# Designing a minibinder against Schistosoma heme-binding protein 2

The target is heme-binding protein 2 from Schistosoma: MSIETAPYTVSKAWTQEKVELREYNSLRWVCAMSHESSMDKASKECFWKLFRYIGGKNAQKVKVPMTAPVTIESKPDNQSVMKRCFTMGFYIPEAFQSNPPAPTEDGVFIETRPAMKVYCCALNSA

The starting binder: QGPSITVAVGYTEADDDALDAGRPPARPVRFEAPPSDPSAFPGLENSPAVRRALRRILRAIERNR

Modelled complex:
């Protein structure tokens, strides 16, 4: 069985550059934040928080299917411009979009990401 | 599918210059990866692969003009 993937459309592609312009609708993601100094440590912390959430650590104690992709973003920490914080996101499956179960673990939250256009490029393209 | 990088429309050469200098860009950069063990994300931030992908994006933007 394939994993449900966050839906997007491709509105333009640049074959030579191996880049595409994707359009994502506004949808809900479950996210975890980490103040760890390295992306490696932050990713481990965030992934396990989100894995627990989809395994039933939520207000409804229900399992949520794993989805793709997993997103990671780095931002300046609100408390110090010299620090970074990392946010990891799992896409909430369509069946849960209208009423995703509320997180119960600190540092796990539901985000409604706005509709947006993004450029996408694979990291391991030759 | 392997990992990829995405940037919102509005990403510019100034954002790319900031990353080159070790500063945060004005527009966030997101990494996308298949669901897997978190150890699958080692060193992706500001790596040579990330820099190459961002340069390809800037080139595509320039050619669209």
């Amino acid at each position: 069985m394939s994993i449900e993937t966050a839906p997007y459309t491709v509105s333009k592609a640049w074959t030579q550059e191996k880049v595409e312009l994707r359009e994502y609708n506004s949808l809900r993601w479950v996210c975890a934040m980490s103040h760890e100094s390295s992306m490696d440590k932050a990713s481990k912390e965030c992934f396990w928080k989100l894995f627990r959430y989809i395994g039933g650590k939520n207000a409804q104690k229900v399992k949520v299917p794993m989805t793709a992709p997993v997103t990671i973003e780095s931002k300046p920490d609100n408390q110090s411009v010299m620090k970074r914080c990392f946010t990891m996101g799992f896409y909430i499956p369509e069946a849960f979009q209208s009423n995703p179960p509320a997180p119960t673990e600190d540092g796990v939250f539901i985000e409604t990401r706005p509709a947006m256009k993004v450029y996408c490029c694979a990291l391991n393209s030759a | 599918q392997g990992p990829s990088i995405t940037v919102a429309v509005g990403y510019t050469e100034a954002d790319d210059d900031a990353l080159d200098a070790g500063r945060p860009p004005a527009r966030p950069v997101r990494f996308e990866a298949p669901p897997s063990d978190p150890s699958a994300f080692p060193g992706l931030e500001n790596s040579p692969a990330v820099r190459r992908a961002l340069r390809r994006i800037l080139r595509a933007i320039e050619r669209n003009r």

Nothing here is tested in the lab; all structures and all effects on binding are a model's predictions.

## Round 1: P38A, A49V, R59D, I61M

Binder loop residue Pro38 touches target Phe47. In the binder's second helix, Ala49 grazes target Leu123, Arg59 grazes Glu17, and Ile61 rests on Tyr119. What does replacing them do?

Result: Predicted binding is about the same, so the starting design remains the current lead. Ala38 adds target Val70, Val49 sits closer to Leu123, and Met61 keeps Tyr119. Backbone hydrogen bonds along the binder's first strand swap partners, perhaps an even trade.

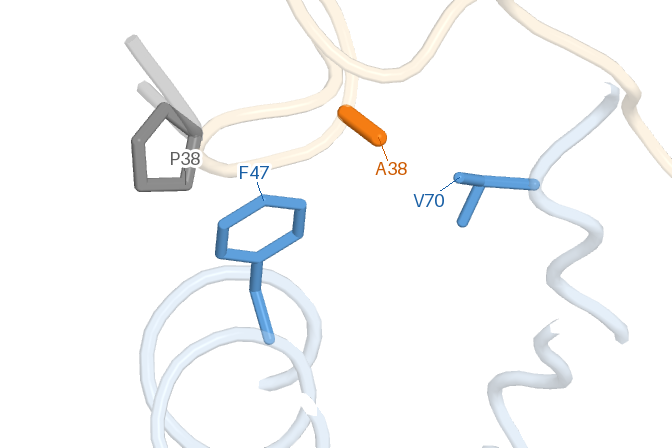
P38A near target Phe47 and Val70, old binder overlaid on the new pose, with the old side chain gray, the new orange and target residues blue. Only one of the repeated predictions is pictured each time, with dashes for its possible hydrogen bonds; the text counts only contacts that most of the models share.

## Round 2: V7K, E32K, V50F, R56Y

On the binder's strands, Val7 pairs its backbone with target Tyr119, and Glu32 forms a salt bridge with target Arg22. Helical Val50 touches target Leu123, while Arg56 lies against Glu17 and Cys121. How do lysines and aromatic rings fare here?

Result: Predicted affinity is far lower, and the model cannot place the binder reliably. Lys32 may repel target Arg22, though any of these mutations could contribute.

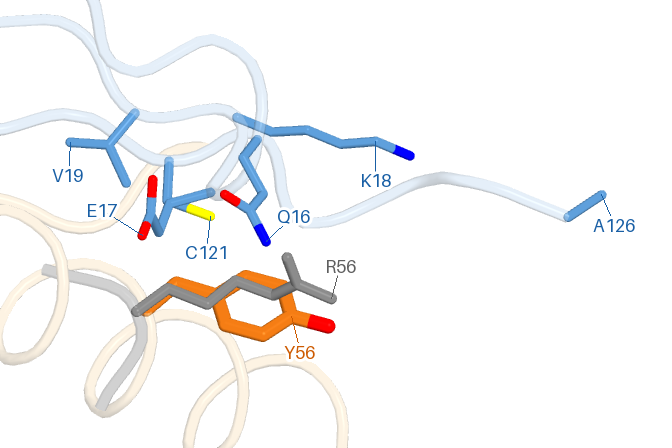
R56Y with target Glu17, Val19 and Cys121.

## Round 3: T6E, V7A, V9E, P25R

Binder Thr6 touches target Val118 and Cys120, Val7 touches Tyr119, and Val9, just past the strand, meets Lys117 and Tyr119. Loop residue Pro25 has no lasting partner. What follows from more charge and a smaller residue 7?

Result: The design is less likely to bind, by the model, and its placement is uncertain. Ala7 offers less nonpolar surface and favors strands less than valine, one possible cause.

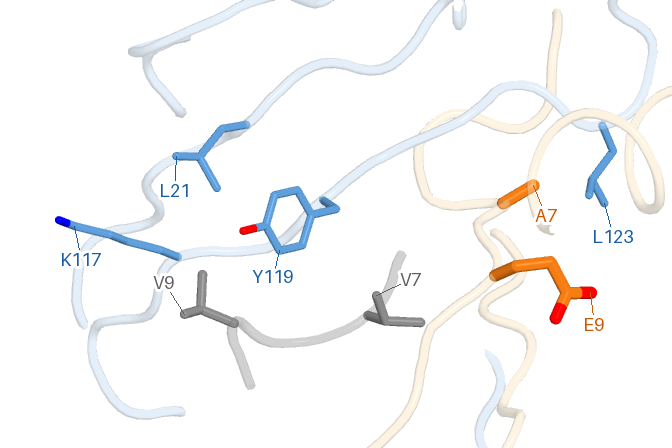
V9E and V7A overlaid on the earlier pose, near target Lys117 and Tyr119.

## Round 4: V9E

Binder Val9 hydrogen-bonds through its backbone to target Lys117 and leans on that residue and Tyr119. What does glutamate do by itself?

Result: The modelled interaction gets stronger, and this becomes the current lead. Glu9 keeps the same contacts. Its negative charge may suit the nearby lysine, although no salt bridge appears. The previous loss therefore probably involved the other mutations.

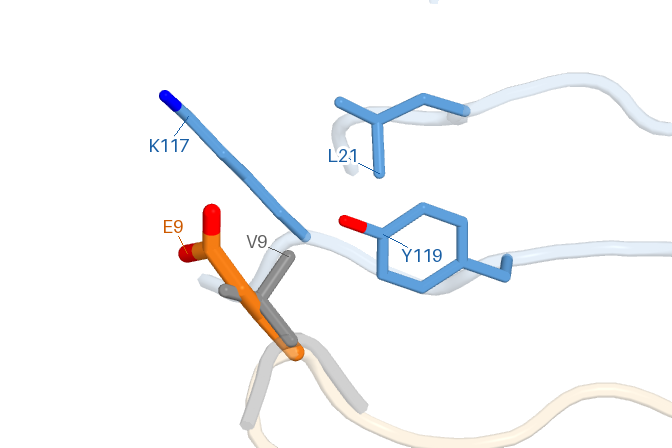
V9E beside target Leu21, Lys117 and Tyr119.

## Round 5: S4E, E9W, E32R, P35G

Binder Ser4 skims target Cys120 through Leu123, Glu9 sits at Lys117, Glu32 pairs with Arg22, and loop residue Pro35 touches Met66. How does the interface respond to replacing all four?

Result: A large predicted loss follows, with no dependable binding position. Arg32 would face another arginine, Trp9 removes a seemingly helpful charge, and Gly35 may loosen the loop. Their effects cannot be separated.

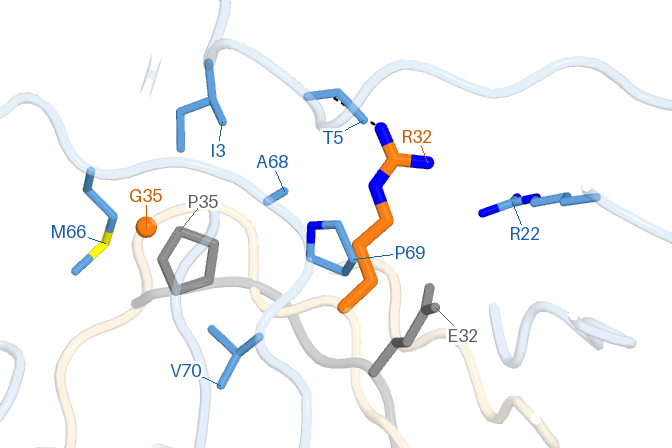
E32R and P35G near target Arg22, Met66 and Pro69.

## Round 6: V7Y, P24V, R56H

Binder Val7 lies against target Tyr119, and loop residue Pro24 against Pro76. Arg56 touches target Glu17 and Cys121 and hydrogen-bonds to the backbone of Ala126. What do tyrosine, valine and histidine bring?

Result: Predicted binding is much weaker. Tyr7 keeps only its backbone bond, Val24 loses its partner, and the shorter His56 reaches only target Glu17. Binder Glu9 also lets go of Lys117, suggesting a disturbed strand end.

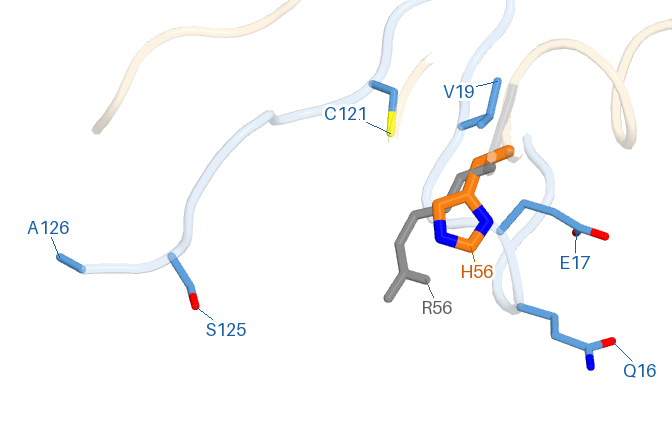
R56H with target Glu17, Cys121 and Ala126.

## Round 7: E9S, P28L, R30H, R63V

Binder Glu9 meets target Lys117, and loop residue Pro28 touches Glu73. Arg30, on the second strand, forms a salt bridge with target Glu73 but lies near positive Arg113; helical Arg63 pairs with Glu17. What happens with less charge?

Result: By the model, binding is far less likely, and no trustworthy arrangement emerges. Removing charges that complement the target is a plausible cause.

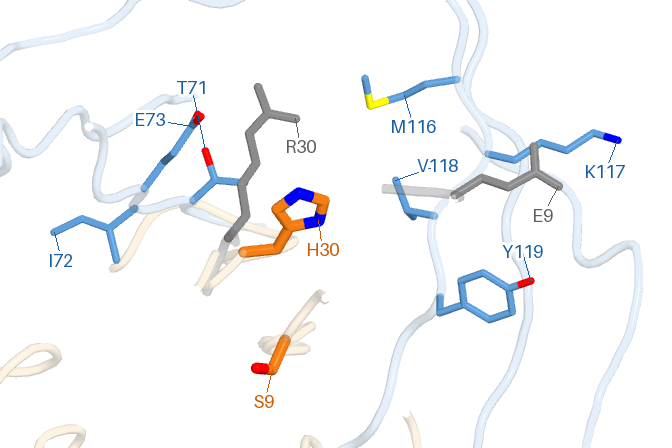
R30H and E9S overlaid on the earlier pose, near target Thr71, Glu73 and Lys117.

## Round 8: R30Q, E45T

Binder Arg30 forms a salt bridge with target Glu73, and loop residue Glu45 forms one with target Arg84. What if both become polar but neutral?

Result: The modelled interaction gets much weaker. The binder shifts, putting Gln30 against target Pro69 and Thr71, and Thr45 against Met39. Both bridges disappear, so they may have helped set the binder's position.

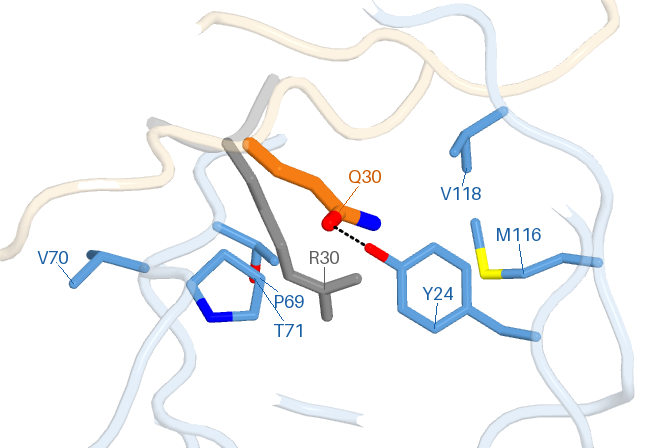
R30Q near target Pro69 and Thr71, with the old binder overlaid on the new pose.

## Round 9: S4R, V29I, P42R

Binder Ser4 only brushes target Cys120 through Leu123. In the loops, Val29 is similarly loose against target Ile72 through Ser74, and Pro42 against Met39 and Leu123. What do larger side chains do?

Result: Predicted affinity is higher, and all three mutations enter the current lead. Arg4 lies along target Cys120 and Ala122, despite nearby Arg22, while Ile29 and Arg42 make only light contact. Binder Pro38 gains target Lys44 and Trp48, and Phe41 trades Met39 for Met88. Fuller packing may explain the gain.

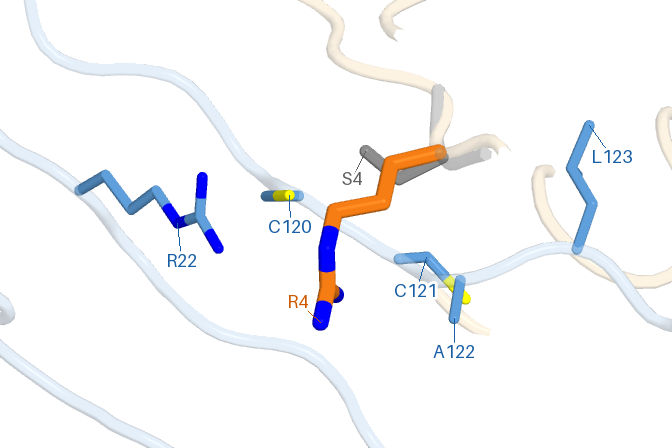
S4R among target Arg22, Cys120 and Ala122.

## Round 10: R4K, P28I, E32V, R56E

Binder Arg4 covers target Cys120 and Ala122, Pro28 grazes Glu73, and Glu32 pairs with Arg22. Arg56 hydrogen-bonds to the backbones of target Glu17 and Ala122. Where does this set of swaps take the design?

Result: The predicted loss is large. The binder moves, Lys4 loses contact, Val32 gives up the salt bridge, and Glu56 faces negative target Glu17. Backbone bonds to target Cys121 and Leu123 break, perhaps partly through that repulsion.

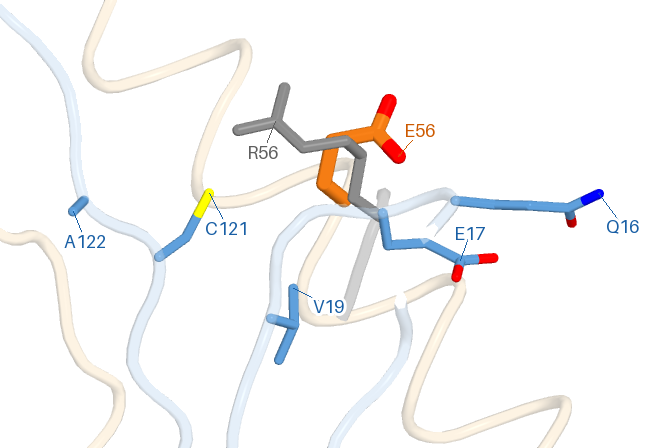
R56E near target Glu17, Cys121 and Ala122.

## Round 11: R30H, F41M, V50I, N64D

Binder Arg30 pairs with target Glu73, and loop residue Phe41 nestles among Val70, Thr71, Ile72 and Met88. Helical Val50 touches target Leu123, and Asn64 hydrogen-bonds to Lys12. How do these fairly similar replacements behave?

Result: Predicted binding is far weaker. Ile50 keeps its contact and Asp64 gains a salt bridge with target Lys12, but His30 loses its bridge and Met41 reaches only Ile72. A flexible methionine probably fills this patch less well than a broad ring.

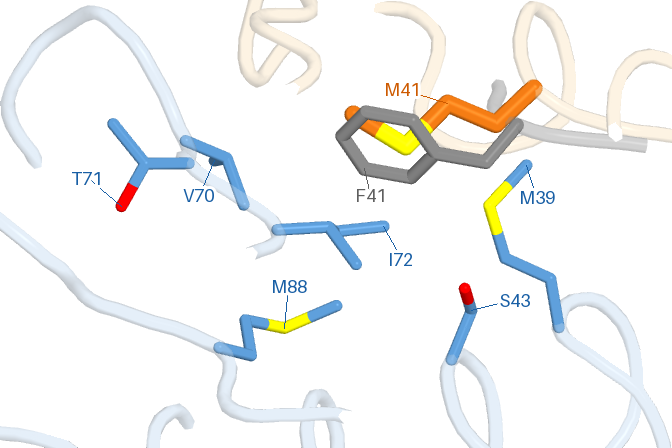
F41M with target Val70, Ile72 and Met88.

## Round 12: V7I, P38M, R59P

Binder Val7 contacts target Tyr119, Pro38 sits against Lys44, Phe47 and Trp48, and helical Arg59 touches Glu17. What comes of bulkier residues at 7 and 38 and a proline at 59?

Result: The modelled interaction gets weaker. Ile7 keeps only its backbone bond, Met38 trades target Lys44 and Trp48 for Val70 and Met88, and Pro59 loses contact. Proline may distort the helix, since binder Val50 and Ala53 also lose their partners.

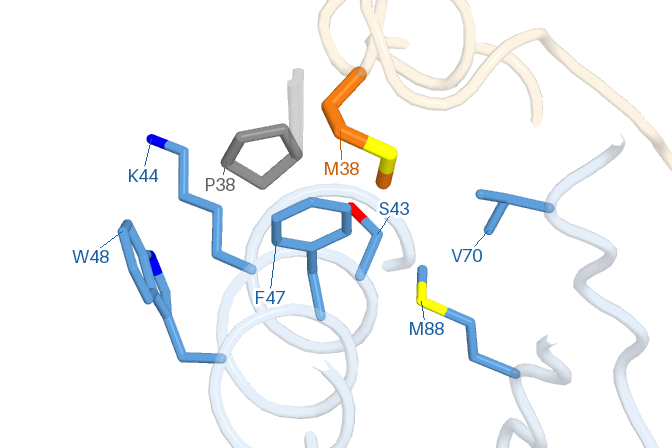
P38M among target Phe47, Trp48, Val70 and Met88.

## Round 13: E9D, R42Q

Binder Glu9 lies against target Lys117 and Tyr119, while Arg42 hardly reaches Asp40. What do a shorter acid and a neutral amide change?

Result: Predicted affinity is essentially unchanged, and the current lead stays. Asp9 keeps the charge and backbone bond but no longer rests against target Lys117. Gln42 hydrogen-bonds to target Asp40 and Ser43, while binder Pro38 loses Trp48. These changes may cancel.

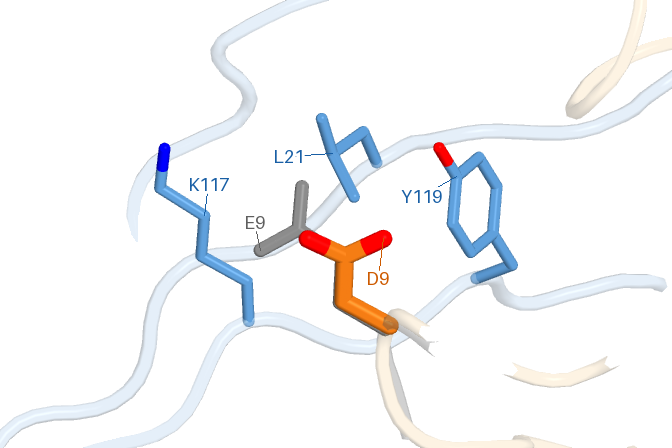
E9D beside target Lys117 and Tyr119.

## Round 14: T6E, D20L, E32H, R63E

Binder Thr6 touches target Val118 and Cys120, and Asp20, in the first helix, has no regular partner. Glu32 and Arg63 form salt bridges with target Arg22 and Glu17, respectively. What does redistributing the charges do?

Result: This is a predicted gain, and the new current lead. Glu6 takes over target Arg22 and hydrogen-bonds to Tyr24, His32 rests on Pro69 and Thr71, and Leu20 stays clear. Glu63 hydrogen-bonds to target Trp14, despite nearby Glu17, which now pairs with binder Arg59. Both target charges keep a partner, which may make room for the new contacts to help.

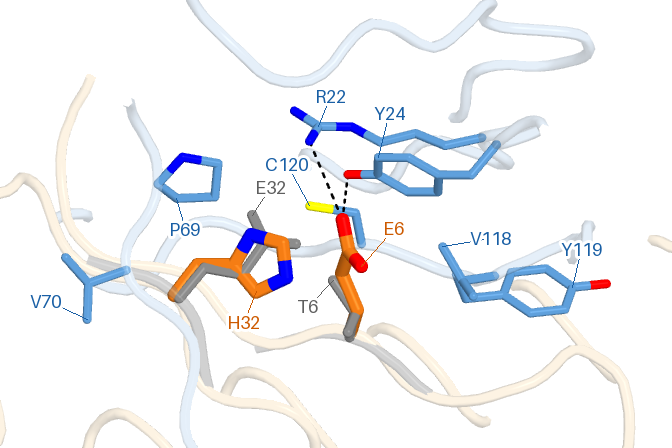
T6E and E32H near target Arg22, Tyr24 and Pro69.

## Round 15: A60G

Binder Ala60, in the second helix, sits against target Trp14, Val19 and Tyr119. What is the effect of removing its methyl group?

Result: Predicted affinity is much lower. Gly60 makes a backbone hydrogen bond to target Trp14 but loses the nonpolar contacts. This lone mutation probably leaves a gap, and glycine also tends to destabilize helices.

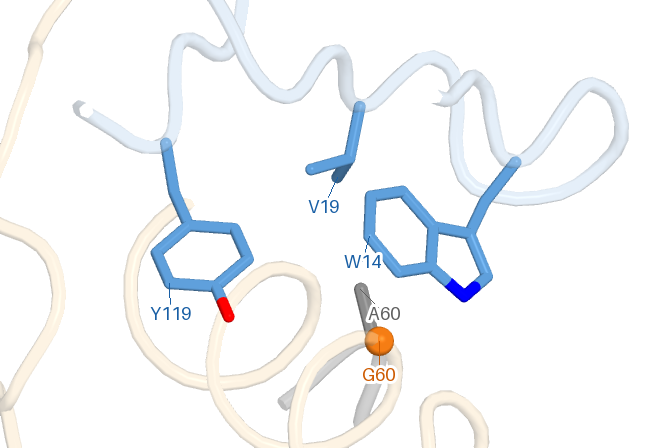
A60G with target Trp14, Val19 and Tyr119.

## Round 16: P3L, A8P

Binder Pro3, just before the first strand, touches target Leu123 and bonds to its backbone. Ala8, within the strand, skims target Met116 through Tyr119. What if one site loses a proline and the other gains one?

Result: The modelled interaction holds about level, leaving the current lead in place. Leu3 keeps the same contacts and Pro8 meets target Met116. Binder Arg42 gains a salt bridge with Asp40, perhaps offsetting Glu6's loss of Arg22 and Tyr24.

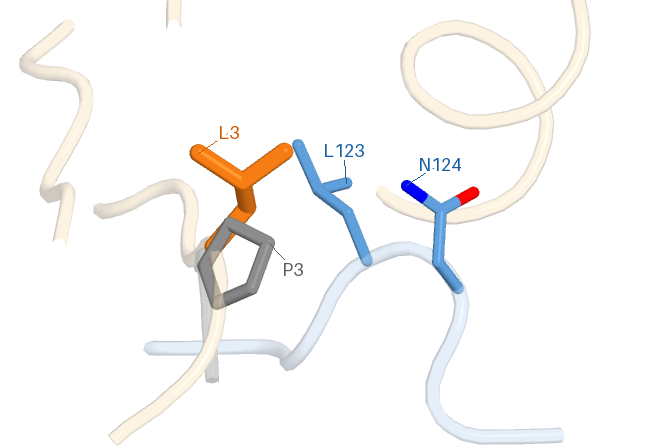
P3L beside target Leu123 and Asn124.

## Round 17: P3I, E6Y, R30E, A33W

Binder Pro3 holds target Leu123, Glu6 pairs with Arg22, and Arg30 with Glu73. Ala33, on the second strand, bonds to the backbone of target Val70. How do extra bulk and a charge reversal play out?

Result: The design is much less likely to bind, by the model. The binder shifts, Ile3, Glu30 and Trp33 lose steady contact, and Tyr6 keeps only target Tyr24. Repulsion from target Glu73 and crowding by tryptophan are possible causes.

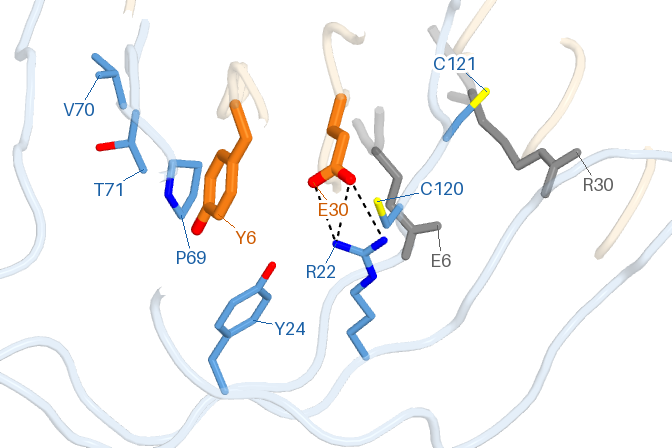
E6Y and R30E near target Arg22, Tyr24 and Thr71, with the old binder overlaid on the new pose.

## Round 18: P3L, P25D

Binder Pro3 touches and hydrogen-bonds to target Leu123, while loop residue Pro25 has no consistent contact. What does replacing both prolines do?

Result: Predicted binding is stronger, making this the current lead. Leu3 preserves the contacts, Asp25 just brushes target Pro76, and binder Glu45 gains Phe86. Glu6 again loses target Arg22 and Tyr24, so those links seem dispensable. The contacts do not clearly explain the gain.

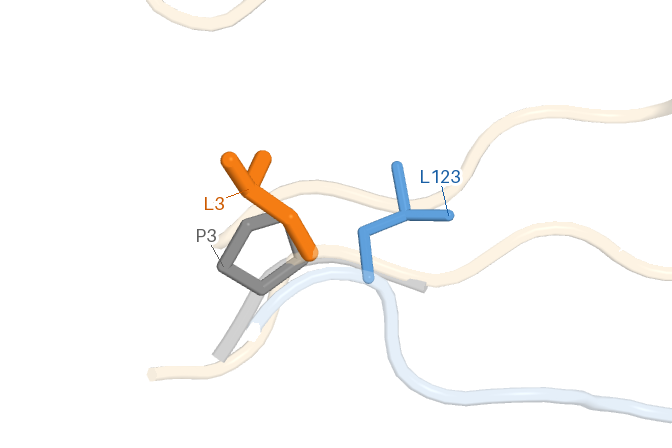
P3L against target Leu123.

## The final design

The best design overall comes from round 18: QGLRIEVAEGYTEADDDALLAGRPDARPIRFHAPPSDPSAFRGLENSPAVRRALRRILRAIEENR

It carries P3L, S4R, T6E, V9E, D20L, P25D, V29I, E32H, P42R and R63E. Its predicted binding is far stronger than the starting design's, and the model is confident in the interface.

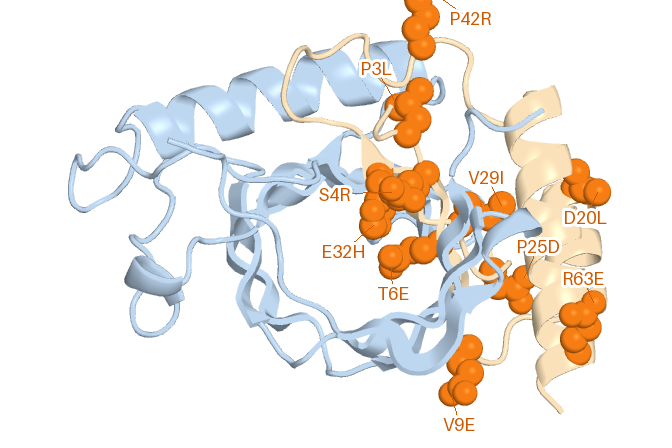
The final complex, target pale blue and binder pale orange, with side chains that differ from the start as orange spheres.

## What this target wants

The predictions favor backbone pairing along two target strands. Binder Leu3, Ile5, Val7 and Glu9 bond to target Leu123, Cys121, Tyr119 and Lys117, while binder Phe31 and Ala33 bond to Ile72 and Val70.

They also favor close nonpolar packing: binder Ala60 against target Trp14, Val19 and Tyr119, Ile57 beside it, an aromatic ring at 41 by Val70, Ile72 and Met88, and Pro38 by Phe47 and Trp48. Favored charges are an acid at binder position 9 near target Lys117, Arg30 opposite Glu73, Glu45 opposite Arg84, and Arg56 opposite Glu17.

The predictions argue against glycine at binder position 60, proline within the second helix, a positive charge at 32, and replacing Val7, Arg30 or Arg56. Only V9E and A60G are tested alone, so the other preferences are inferences from contacts and grouped mutations.